# Refining a nanobody against a Flavobacteriales Aha1-like protein

Target sequence: MMLKRINNNSIMKESFEIKETFNAKPSEIYKAWLNSEKHAKMVDGEAECSSEEGASFTIWDGYIKGKNISLKPNEEIIQSWRTSEFNENDDDSKVIIRLKEVNDSTELTLIHSNIPEGQTQYKKGWEDHYFAPMREYFKK

Starting nanobody (VHH): EVQLVESGGGLVQAGGSLRLFCAASGFTLRLFAIAWLRQAPGKRREWVALINPEGKIRYADSVKDRFTISRDNAKNTVSLQMNSLKPEDTAIYFCARFHQMRPDLWGQGTQVTVSS

The target was an Activator of Hsp90 ATPase homologue 1/2-like C-terminal domain-containing protein from Flavobacteriales. All structures and outcomes here were computed, and none was measured in an experiment. Numbering runs sequentially along each chain, not by an antibody scheme.

The site had two main parts. An aromatic patch on the target (W60, Y63, W81, Y122, W126, H129 and Y130) met the nanobody's CDR3 loop, while a polar, acidic target loop, S84 to E88, met CDR2. The binder's framework added salt bridges to target acids, including E48, D61 and E88.

## Round 1: L50V and R58K

The CDR2 substitutions L50V and R58K were predicted to impair binding severely relative to the start. Binder L50 had rested against target Y63, S84 and E85, and binder R58 had hydrogen-bonded to the target's F86 backbone. No reliable binding geometry emerged, so neither change could be singled out. The start remained the working design.

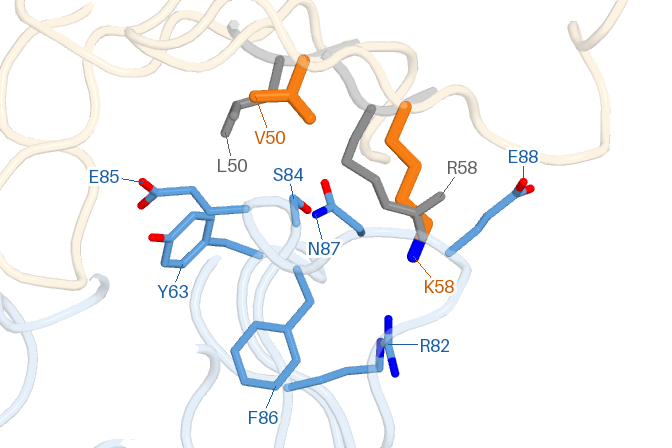
L50V and R58K near target Y63 and S84 to E88, with old side chains gray, new ones orange and target residues blue. Here and below, any dashes link polar atoms that lie close in one sampled model; the discussion ignores those that don't recur across predictions.

## Round 2: N52K and R102L

With N52K in CDR2 and R102L in CDR3, the nanobody was expected to be a much weaker binder. Its N52 had only grazed target E85, whereas R102 had lain against target W60 and H129. The variant could not be placed with confidence, leaving the cause unclear, and was dropped.

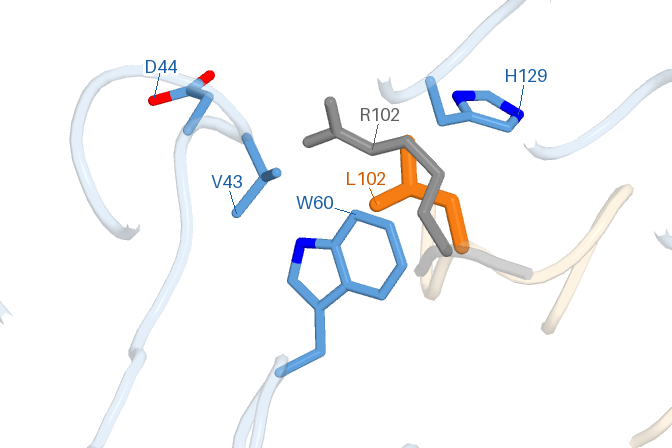
R102L beside target V43, D44, W60 and H129.

## Round 3: L50Y and R58T

The pair L50Y and R58T was computed to be highly unfavorable and was discarded. Again, the complex was too uncertain to interpret. Tyrosine may have crowded the space leucine occupied beside target Y63, S84 and E85, or threonine may have missed the target's F86 backbone.

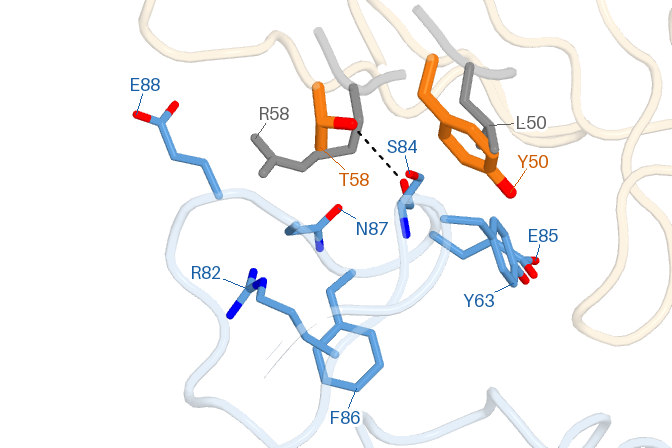
L50Y and R58T with target Y63, R82 and S84 to E88.

## Round 4: Q100E and R102K

Q100E and R102K, both in CDR3, were predicted to improve binding and entered the working design. Binder E100 still touched target K124, and binder K102 kept arginine's contacts with target W60 and H129. Glutamate may have complemented the positive K124, although it also sat near the target's negative D128. Elsewhere, binder K56 and M101 gained contact with target N87 and I64, respectively, while binder W47 lost its hydrogen bond to target S84.

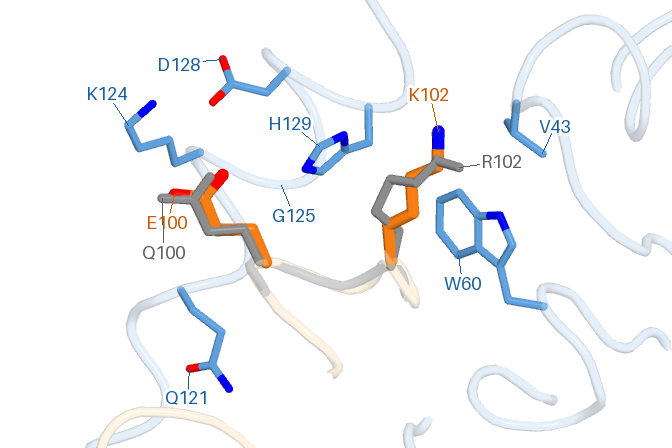
Q100E and R102K among target W60, K124, D128 and H129.

## Round 5: N52R and P103V

Combining N52R with P103V in CDR3 was predicted to be very damaging, so neither was kept. Binder R52 formed a salt bridge with target E85, but V103 lost proline's steady contact with target W60. Binder A33, L37 and L50 also lost packing against target E85, D61 and Y63, respectively. The new charge pair apparently could not offset a looser fit.

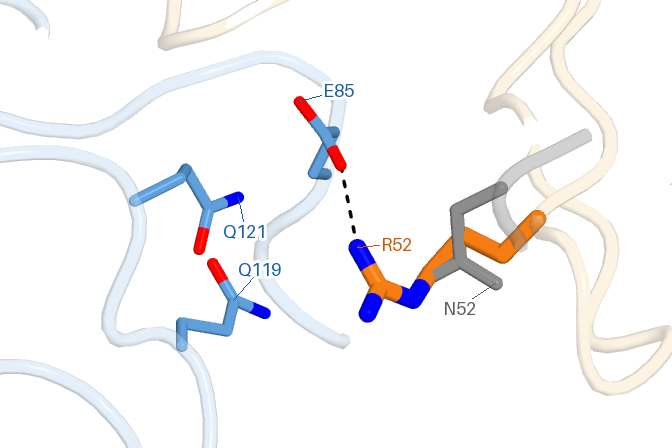
N52R near target E85, Q119 and Q121.

## Round 6: A33V and F98L

A33V in CDR1 and F98L in CDR3 were computed to be unfavorable and were set aside. Although larger than alanine, binder V33 hardly reached target E85, while L98 still met target Y63. Binder L50 lost its contact with that tyrosine, and the packing gained in round 4 disappeared. New hydrogen bonds elsewhere seemingly did not compensate.

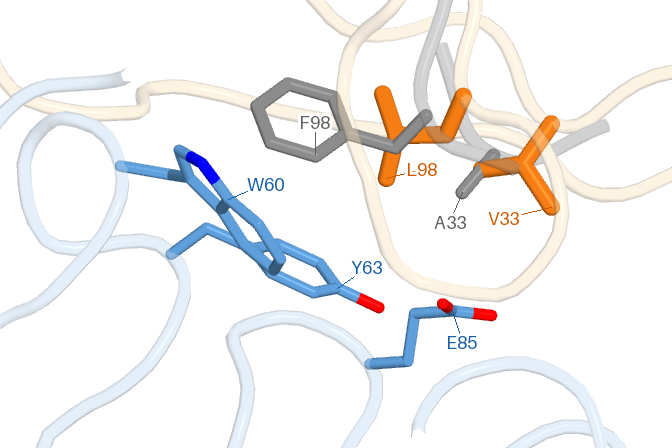
A33V and F98L with target W60, Y63 and E85.

## Round 7: R58K and E100D

R58K and E100D were predicted to impair binding sharply, leaving the working design unchanged. Binder K58 hydrogen-bonded to target N87 in place of the F86 backbone. Binder D100 stayed near target K124 and D128, as glutamate had, while binder D61 came close to the like-charged target E88. Both substitutions preserved charge, which suggested that side-chain geometry mattered too.

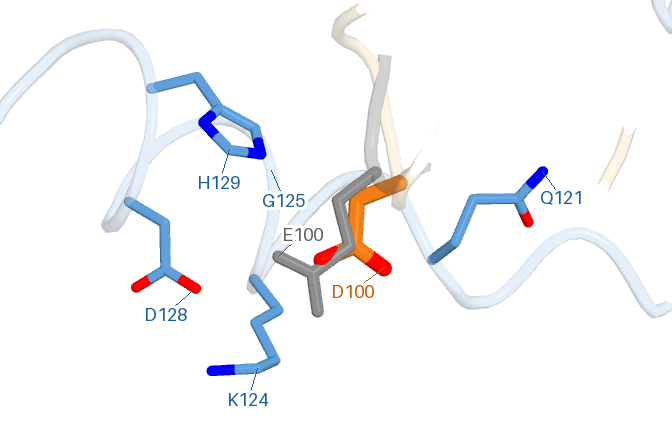
E100D beside target K124, G125, D128 and H129.

## Round 8: K56R and R58N

The CDR2 pair K56R and R58N was predicted to be advantageous and was carried forward. Binder R56 kept lysine's packing against target N87 and added hydrogen bonds to that residue and the target's E85 backbone. Binder N58 preserved the bond to the target's F86 backbone and also reached that of S84. Guanidinium and amide groups both pair well with exposed backbone, a plausible reason they suited this loop.

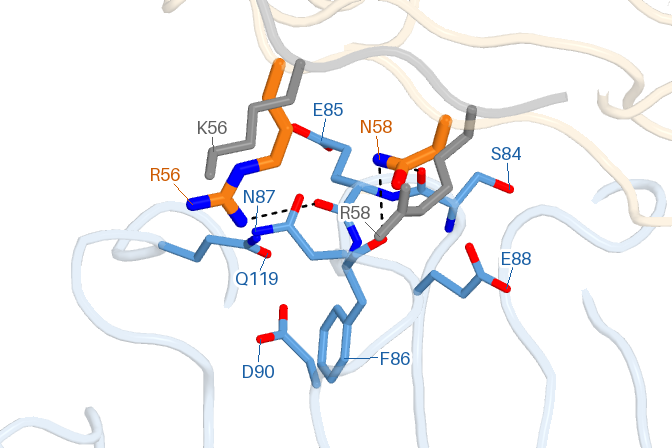
K56R and R58N along target S84 to E88 and D90.

## Round 9: F98V and H99N

F98V and H99N in CDR3 were computed to be favorable, and both joined the working design. Binder V98 still touched target Y63, so that contact needed no aromatic ring. Where binder H99 had only brushed target H129, N99 made a backbone hydrogen bond to it. Binder E100 gained a salt bridge with target K124, and binder W47 settled against target Y63 as its hydrogen bonding shifted. The benefit may have come from this wider adjustment.

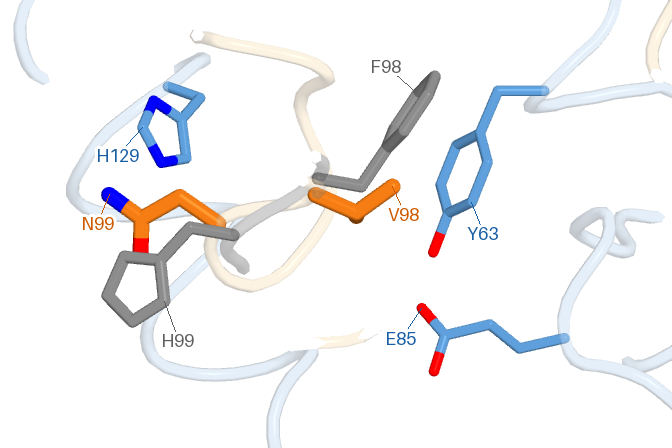
F98V and H99N with target Y63, E85 and H129.

## Round 10: M101E and P103F

The variant carrying M101E and P103F in CDR3 was expected to be a far weaker binder and was dropped. Binder M101 had nestled among target W60, W81, Y122, W126, H129 and Y130, with P103 against target W60. No dependable complex was obtained. Burying a carboxylate among aromatic rings would probably be costly, though phenylalanine's bulk could also have contributed.

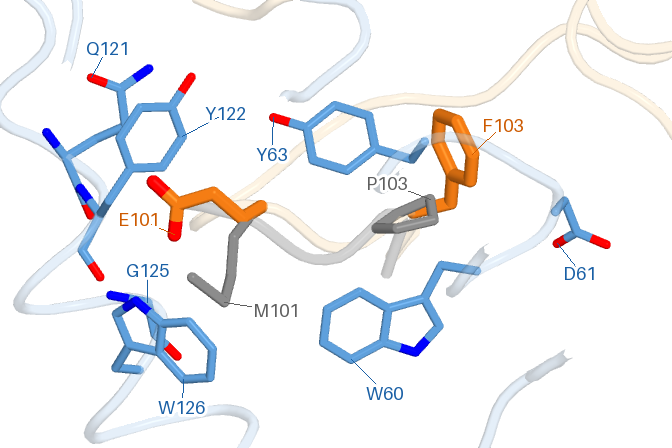
M101E and P103F near target W60, Y63, Y122 and W126.

## Round 11: R56K and P103Y

R56K with P103Y was predicted to impair binding and was not retained. By now binder R56 formed a salt bridge with target D90, which lysine lacked despite hydrogen-bonding to target N87. Binder Y103 touched target W60 and Y63, but binder W47 lost its hold on target Y63 and the D61 backbone. Either loss could have mattered.

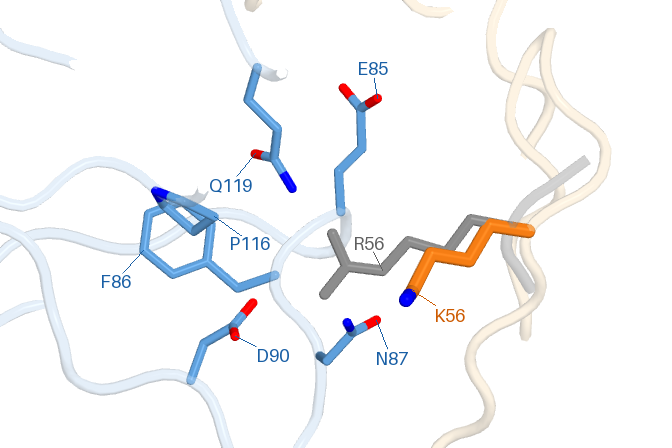
R56K beside target E85, F86, N87 and D90.

## Round 12: N58S and P103L

Together, N58S and P103L were computed to be unfavorable, and the working design stood. Binder S58 bonded to the target backbone at S84 instead of F86. Binder L103 maintained contact with target W60, yet binder W47 lost the same interactions as in round 11. Touching W60 was apparently not enough to preserve the surrounding fit.

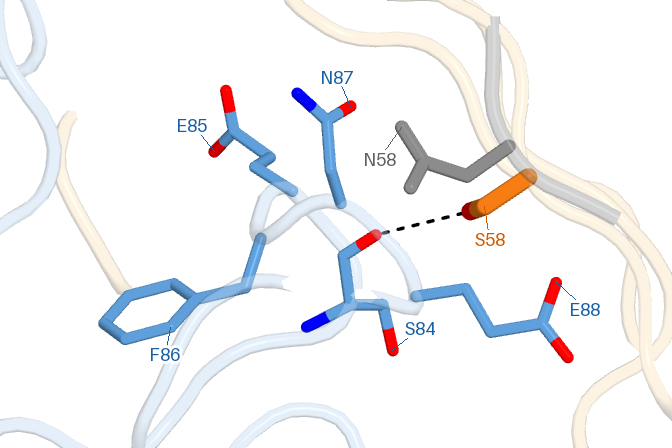
N58S along target S84 to E88.

## Round 13: L50K and P103V

L50K and P103V were predicted to be strongly damaging and were rejected. Binder K50 touched target E85 without forming a salt bridge and lost contact with target S84. Binder V103 again failed to stay against target W60, W47 loosened, and binder M101 parted from target H129. The repeated loss at W60 cast suspicion on valine, though it was never tested alone.

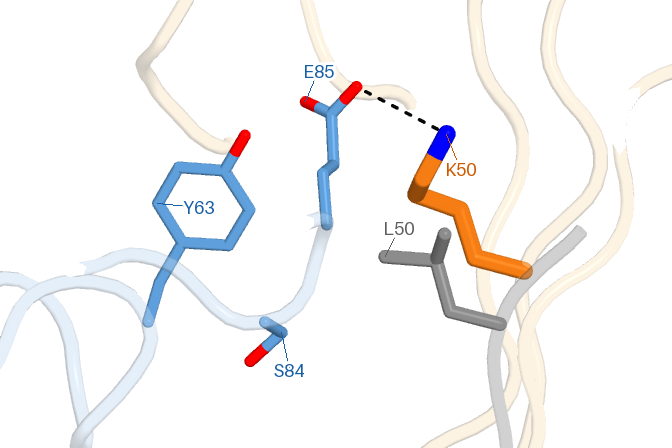
L50K near target Y63, S84 and E85.

## Round 14: L50F and P103A

A much weaker binder was expected from L50F with P103A, so neither was adopted. Binder F50 kept leucine's contacts and added target Y63, but A103 had no stable partner, and binder M101 lost target H129. Extra aromatic packing seemingly could not make up for removing proline's rigid ring from target W60.

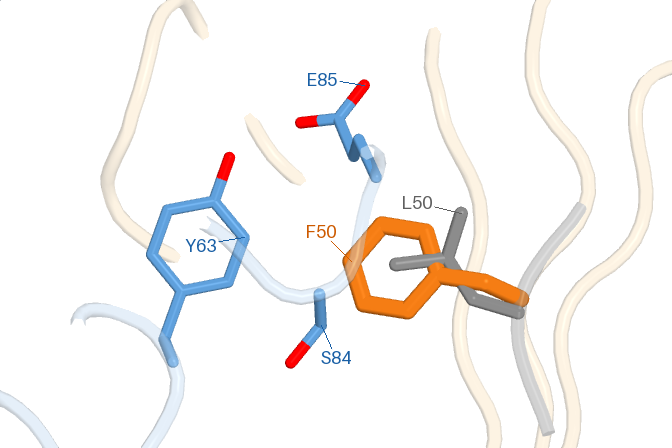
L50F with target Y63, S84 and E85.

## Round 15: N58Q and N99G

N58Q and N99G were computed to be highly unfavorable and were not kept. Binder Q58 retained the bond to the target's F86 backbone and added others to target N87 and the E88 backbone. However, binder G99 lost the backbone bond to target H129, binder E100 and M101 stopped packing against that histidine, and binder K102 lost its bond to the target's V43 backbone. Glycine's flexibility may have unsettled CDR3.

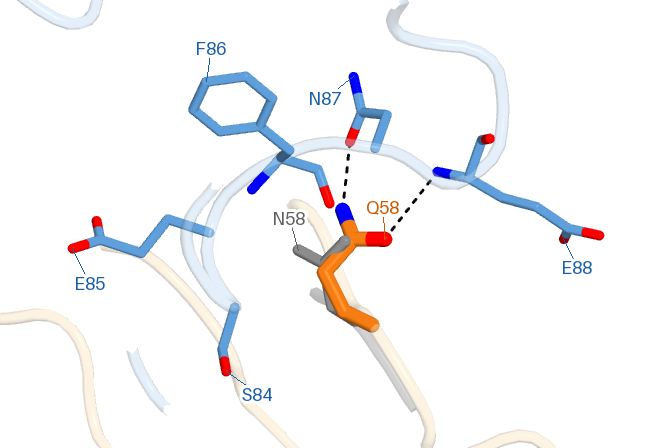
N58Q beside target S84 to E88.

## The final design and what the target wants

The best design came from round 9 and carried K56R, R58N, F98V, H99N, Q100E and R102K. Its interface was modelled with confidence, and it was expected to be a far stronger binder than the start.

Final sequence: EVQLVESGGGLVQAGGSLRLFCAASGFTLRLFAIAWLRQAPGKRREWVALINPEGRINYADSVKDRFTISRDNAKNTVSLQMNSLKPEDTAIYFCARVNEMKPDLWGQGTQVTVSS

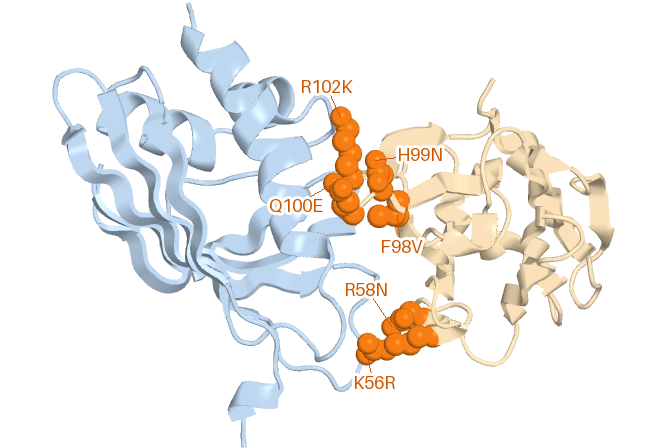
The final complex, with the target pale blue, the binder pale orange and side chains changed from the start as orange spheres.

Substitutions always came in pairs, so preferences at single positions remain inferences. In CDR3, the predictions favored hydrophobic M101 within the target's aromatic patch and rigid P103 against target W60. Around them, they favored compact V98 at target Y63, N99 and K102 at target H129, and acidic E100 opposite target K124.

Along the target's acidic loop, they favored small A33, aliphatic L50, R56 reaching target D90, and the short amide of N58 bonding to the target's F86 backbone. In the framework, aromatic W47 supported the fit at target Y63, while basic R44 and K64 paired with target E48 and E88.

The predictions disfavored every pair that replaced binder L50 or P103, as well as those placing a positive charge at 52, glycine at 99 or an acid at 101. A new salt bridge or hydrogen bond in CDR2 did not pay off when CDR3 lost contact with target W60 or H129.